The target is an LXG domain-containing protein from Enterococcaceae.

Target sequence: MINSIVTESENIGEEMNDSYEVIRQAIDSNKVDSLDTATLTSVHDVFMQGTAKYDVLVEEIAKLKAPVKVLGIHKKFQKSFDTYVVACKDMVEAVTESGVDVNGFNTSEANQDAATDEIAFSIQRITQLIMK

Starting minibinder sequence: VRELVRLPENPTAEDYRGAIERVKKALEEVMREFHKSGEIERYHYRQLAVTLALALLLLLFAYAEEAAKES

Predicted structure:
Amino acid sequence: MINSIVTESENIGEEMNDSYEVIRQAIDSNKVDSLDTATLTSVHDVFMQGTAKYDVLVEEIAKLKAPVKVLGIHKKFQKSFDTYVVACKDMVEAVTESGVDVNGFNTSEANQDAATDEIAFSIQRITQLIMK
Amino acid sequence: VRELVRLPENPTAEDYRGAIERVKKALEEVMREFHKSGEIERYHYRQLAVTLALALLLLLFAYAEEAAKES
């Protein structure tokens, strides 16, 4: 069902937003050392759980039977979505009870941004081919 | 996003086309905001973009199947 997969994707994003903001604000304020262990563990767990849910969506995408005319572009979409999820996993590991790996966090964010562009480009090409 | 993908019972190809156009337009708007936004806002738009792209993929594949039946 389209609605259930879309709802799950939307919920994953909403669940992670507050935790991202906590870390981003700490980095921008040069106050990452002010984050206590409880906060760091909570953010890590939220990111971990959200990223694990994205893994499930990757598997659901892999099960879809793509129309023949978009088969190659669909493979690029799948790779781009996988790249996005890998970058999400990198962000999880940048936030641990030991602190924030600022370079790792920023790199993972940049990689998520780049993957997002690839995802959008791929789906726009699929749209053009299917809808002519 | 849930509202944009809303469809009647037993959707026709034209129903899917309508949803596709709504989601496509939303994704274009979100990507414009994504590219001009700072990190916190961009994180929000990134999440929306991913969800909209997934919705679009599902709608497009459903459309293609339904359109084949009608041809």

All structures here are computed rather than measured, as is every judgment of whether a mutation helps, harms or preserves binding.

The first trial puts aspartate in place of Lys24 and phenylalanine in place of Val50, in the binder's first and second helices respectively. Following these mutations, the complex is predicted to be about as stable as before. Position 24 stays marginal, while the new ring keeps valine's contacts with target Phe81 and Tyr84 and reaches Tyr54. Losses elsewhere, including the salt bridge from binder Arg46 to target Glu109, may offset this gain. The starting design remains the parent, on which the next trial builds.

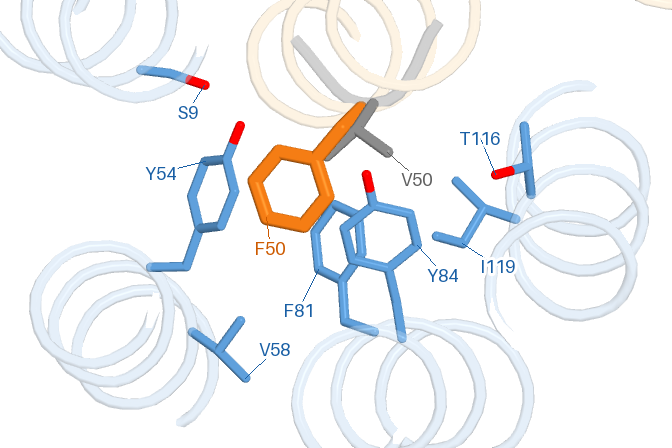
Phenylalanine (orange) in place of Val50 (gray), with target residues including Tyr54, Phe81 and Tyr84 in blue. Throughout, dashed lines are the polar contacts of just the one model drawn; the text goes by what most predictions agree on, which may be fewer bonds.

For serine in place of Ala62, the model expects binding to hold. Either small side chain only grazes target Ile2 from the second helix, so the hydroxyl probably has little to engage. The parent keeps alanine.

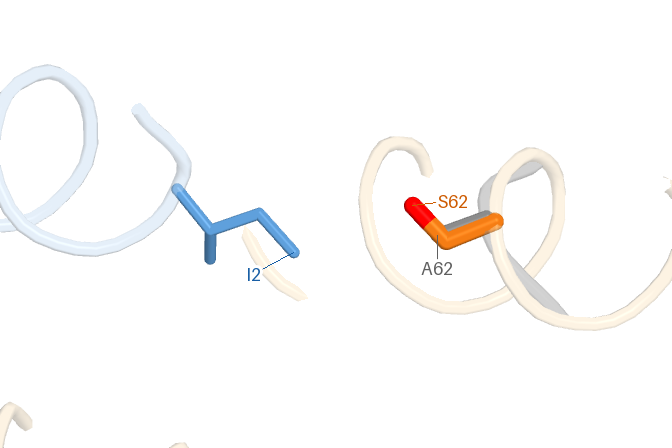
Serine in place of Ala62, beside target Ile2.

Once phenylalanine is introduced in place of Leu60, the predicted interaction weakens. Both residues lie against target Ile123, Ile126, Thr127, Ile130 and Met131, but the neighboring binder Phe61 now loses contact with Ile130. A bulky, rigid ring may fit this helical surface less comfortably, and leucine is retained.

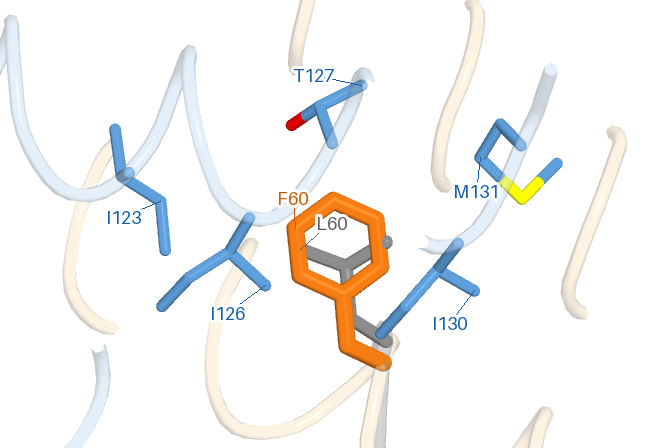
Phenylalanine in place of Leu60, with target Ile123, Ile126, Thr127, Ile130 and Met131.

Predicted binding with methionine in place of His44 holds. Histidine, early in the second helix, hydrogen-bonds to target Asn17 and Glu21, whereas methionine merely brushes Asn17. These bonds appear dispensable or readily compensated, and the parent stands.

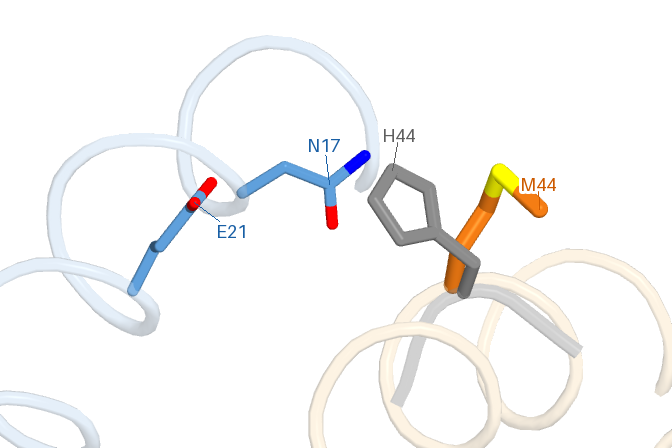
Methionine in place of His44, near target Asn17 and Glu21.

The computed outcome of leucine in place of Tyr43 is essentially no change in engagement. Leucine rests against target Asn17 and Tyr20 just as tyrosine does, suggesting that this contact needs no aromatic ring. The mutation is not carried forward.

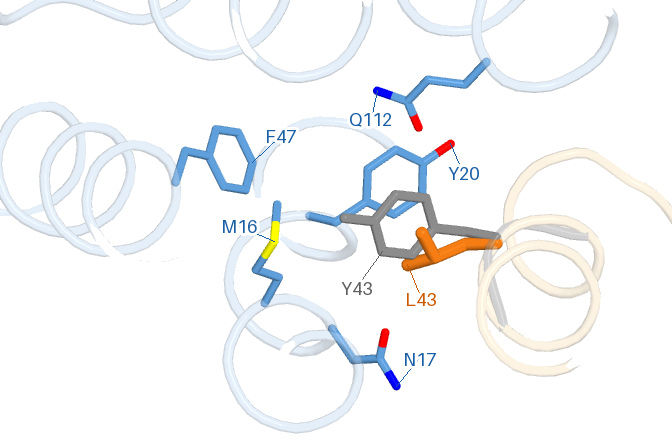
Leucine in place of Tyr43, with target Met16, Asn17 and Tyr20.

Following the introduction of alanine in place of Leu58, the modelled complex is more stable. Leucine touches target Ile2, Ile5 and Leu64, while alanine reaches only Ile2. Along the same helix, however, binder Leu54 gains contact with target Phe77, and binder Phe61 with target Val70. The smaller side chain plausibly lets its neighbors settle against the target. This variant becomes the parent.

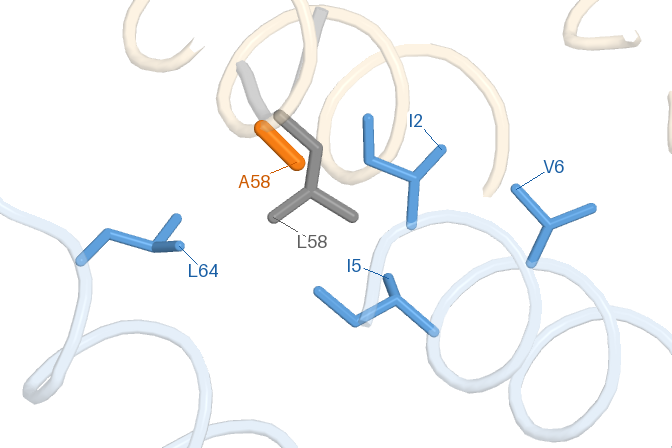
Alanine in place of Leu58, with target Ile2, Ile5, Val6 and Leu64.

For asparagine in place of Met31 together with tyrosine in place of Val50, the model expects binding to fall. Methionine extends from the first helix onto target Thr116, Asp117 and Ala120, packing that the shorter, polar asparagine gives up. Tyrosine adds contact with target Tyr54, as phenylalanine does, but brings a hydroxyl that may be costly to bury among aromatic rings. Either mutation could be responsible, and neither is kept.

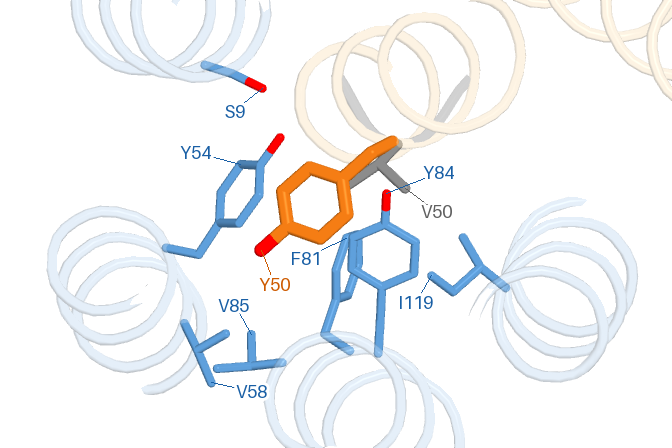
Tyrosine in place of Val50, among target Tyr54, Phe81 and Tyr84.

Once methionine stands in place of Tyr43, the predicted interaction persists largely unaltered. Contacts with target Met16 and Asn17 lapse while that with Tyr20 survives, so a nonpolar side chain against this ring may suffice. The parent retains tyrosine.

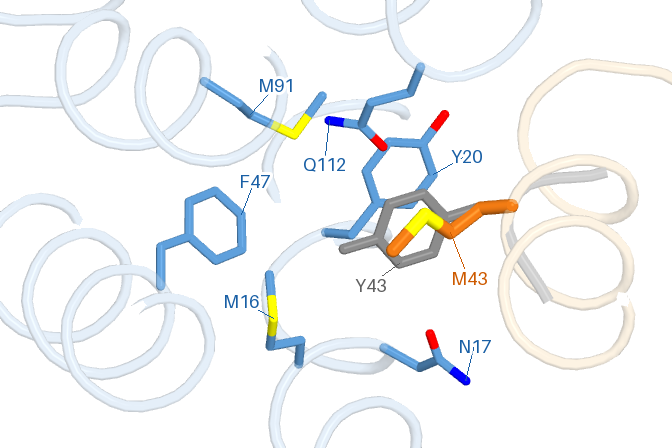
Methionine in place of Tyr43, with target Met16, Asn17 and Tyr20.

Binding with glutamate in place of Arg2 is expected to hold. In this parent, the arginine of the binder's opening loop only skims the target. Glutamate hydrogen-bonds to target Thr7 but approaches the like-charged Glu10, effects that may cancel. Arginine stays.

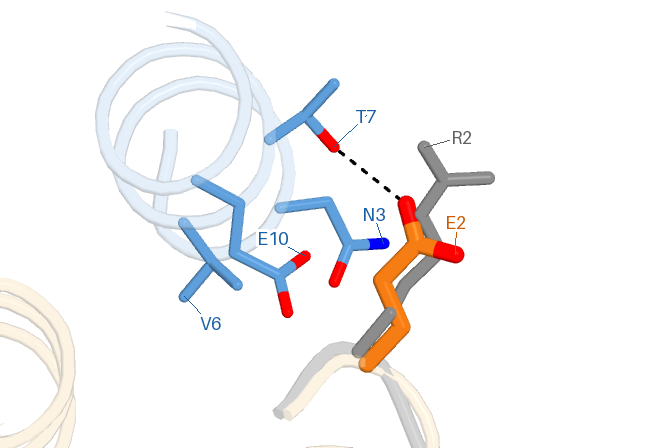
Glutamate in place of Arg2, near target Val6, Thr7 and Glu10.

The outcome of glutamate in place of Leu60 is no appreciable change in predicted engagement. Glutamate gives up target Ile123, Ile126 and Met131, but still touches Thr127 and Ile130 and hydrogen-bonds to the threonine. That bond may repay the lost packing, and a flexible chain may be easier to accommodate here than phenylalanine's ring. The parent is unchanged.

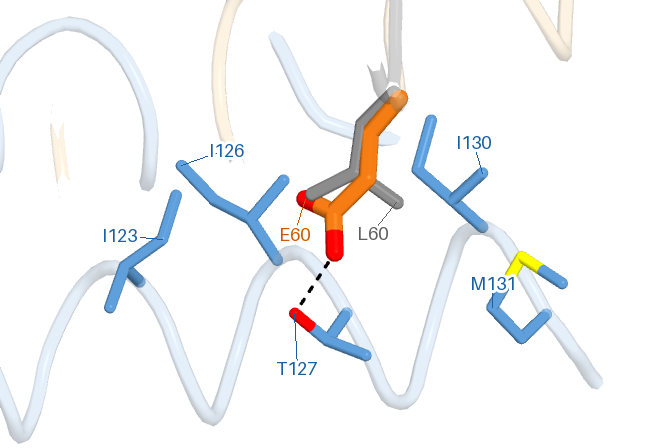
Glutamate in place of Leu60, with target Ile123, Thr127 and Ile130.

With glycine in place of Glu39, the complex is predicted to be more stable. The glutamate, in the loop between the binder's helices, makes a backbone hydrogen bond to target Tyr20 and a salt bridge with Arg24, but lies close to the target's acidic Asp28 and Glu109. Glycine makes almost no contact, while binder Ile40 gains target Gln25 and binder His44 regains its bond to target Glu21. Relief of charge repulsion, a more accommodating turn, or both could explain the gain. This variant becomes the parent.

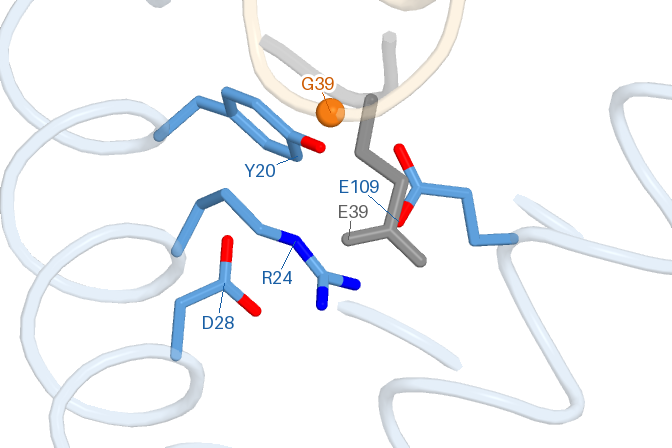
Glycine in place of Glu39, with target Tyr20, Arg24, Asp28 and Glu109.

For leucine in place of Lys24 and isoleucine in place of Leu56, the model expects much the same binding. Position 24 loosens its contact with target Thr127, and isoleucine meets target Ile123 as its isomer does. The pair seems to rearrange the packing with little net effect, and is not carried forward.

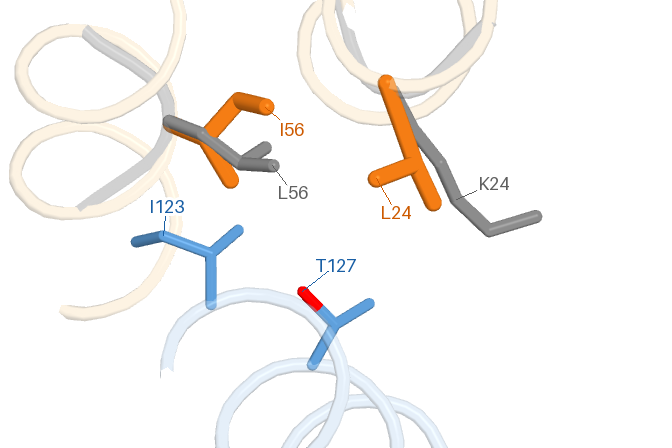
Isoleucine in place of Leu56 and leucine in place of Lys24, with target Ile123 and Thr127.

Once tyrosine is introduced in place of Phe61 and glutamine in place of Glu66, the predicted interaction strengthens. Tyrosine preserves the ring's contacts with the target loop (Leu64, Lys65, Ala66, Pro67 and Val70) and with His74 and Ile130. It also reaches target Ile126 and hydrogen-bonds to His74, a polar partner in a largely nonpolar site. Binder position 66 has no lasting contact before or after, so tyrosine is the likelier contributor, although no variant separates the two. Both mutations pass into the new parent.

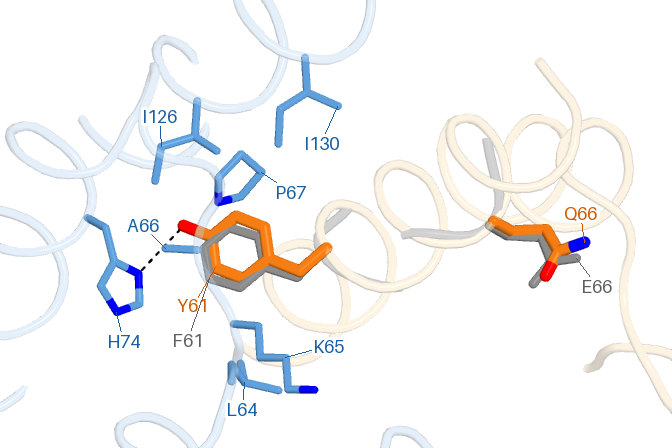
Tyrosine in place of Phe61 and glutamine in place of Glu66, with target Leu64, Pro67, His74 and Ile130.

Modelled binding with serine in place of His44 holds steady. The short serine scarcely reaches target Asn17 and loses the hydrogen bond to Glu21. As with methionine, this suggests that histidine's polar contacts add little net stability. The parent stands.

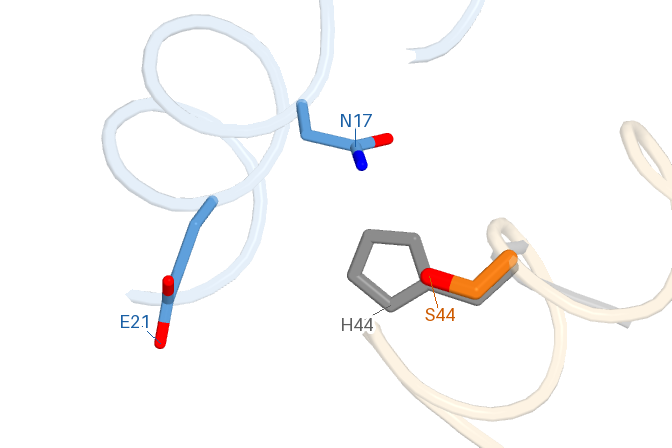
Serine in place of His44, near target Asn17 and Glu21.

The predicted result of phenylalanine in place of Tyr43 is about equal engagement. The ring still lies against target Asn17 and Tyr20 and also touches Met16, so the hydroxyl appears unnecessary, in keeping with the leucine and methionine variants. Tyrosine remains in the parent.

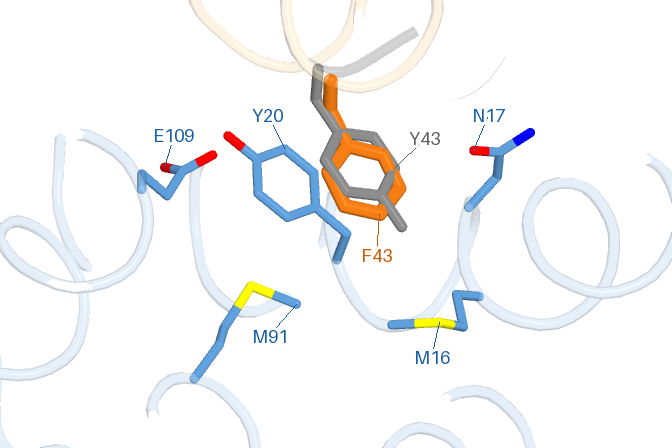
Phenylalanine in place of Tyr43, with target Met16, Asn17 and Tyr20.

Following the introduction of glutamine in place of Leu59, the computed complex is about equally stable. Both side chains touch target Ile2 and no other contact shifts, suggesting that this position tolerates a polar group. The mutation is not kept.

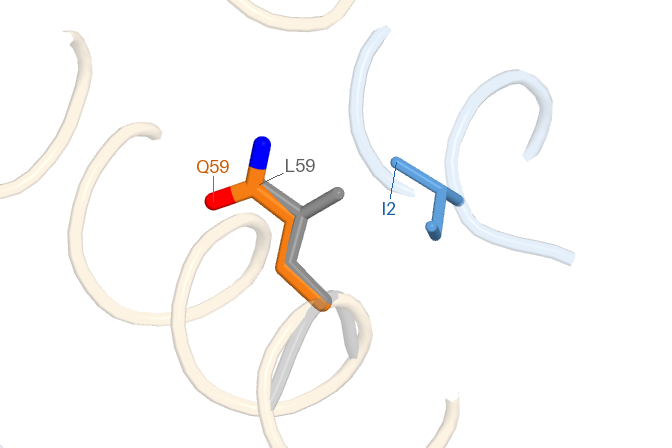
Glutamine in place of Leu59, beside target Ile2.

For alanine in place of Leu57, the model expects binding to hold. Leucine spans target Ile61, Leu64, Phe77 and Ile123, whereas alanine retains only Phe77. The contacts do not explain why so much hydrophobic packing can be spared. The parent keeps leucine.

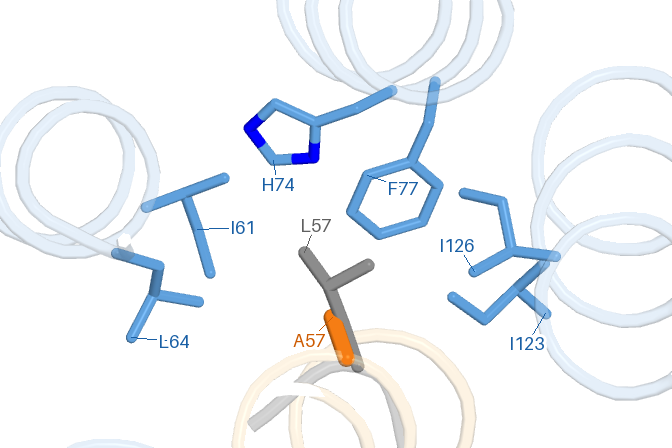
Alanine in place of Leu57, with target Ile61, Leu64, Phe77 and Ile123.

Once asparagine is in place of Arg2 and isoleucine in place of Val50, the predicted interaction persists much as before. Asparagine trades this parent's salt bridge with target Glu10 for hydrogen bonds to Asn3 and Thr7 and contact with Val6. Isoleucine keeps target Tyr84 but loses Phe81. These exchanges may balance, and neither mutation is adopted.

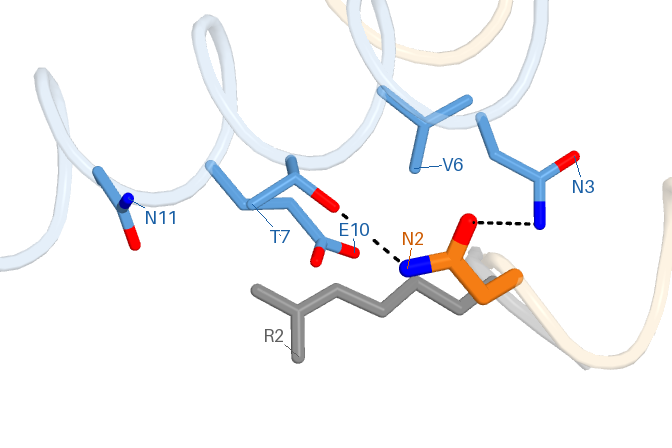
Asparagine in place of Arg2, with target Asn3, Val6, Thr7 and Glu10.

The best design overall carries glycine in place of Glu39, alanine in place of Leu58, tyrosine in place of Phe61 and glutamine in place of Glu66. It is predicted to bind far better than the starting design, with a confidently modelled interface.

Final sequence: VRELVRLPENPTAEDYRGAIERVKKALEEVMREFHKSGGIERYHYRQLAVTLALALLALLYAYAEQAAKES

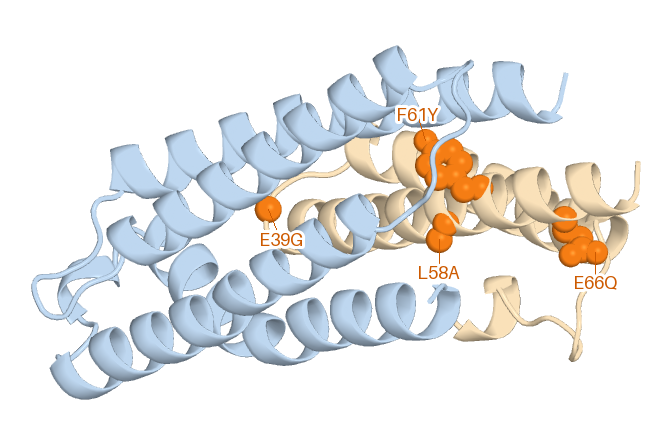
The whole final complex, with the target in pale blue, the binder in pale orange and the side chains that differ from the start as orange spheres.

Against this target, the predictions favor a binder whose second helix presents a largely hydrophobic face. Binder Val50, Ala53, Leu54 and Leu57 cover the target's aromatic Phe77, Phe81 and Tyr84, while binder Leu56, Leu60 and Tyr63 follow the target helix from Ile123 to Met131. At binder position 61, the favored design has an aromatic ring that lies along the target loop and hydrogen-bonds to His74. Binder Met31 and Phe34 add packing around target Thr116, and binder Arg42 and Arg46 pair with target Asp113, although none of these four is tested alone.

The predictions also favor small residues at two binder positions: alanine at 58, facing target Ile2 and Leu64, and glycine at 39, where glutamate would approach target Asp28 and Glu109. Binder positions 2, 43, 44, 59 and 62 tolerate the alternatives tried, and even 57 accepts alanine. The choices to avoid are leucine at 58, glutamate at 39, phenylalanine at 60, and asparagine at 31 combined with tyrosine at 50. How well a side chain lets its neighbors fit appears to matter more for predicted binding than how much of the target it touches itself.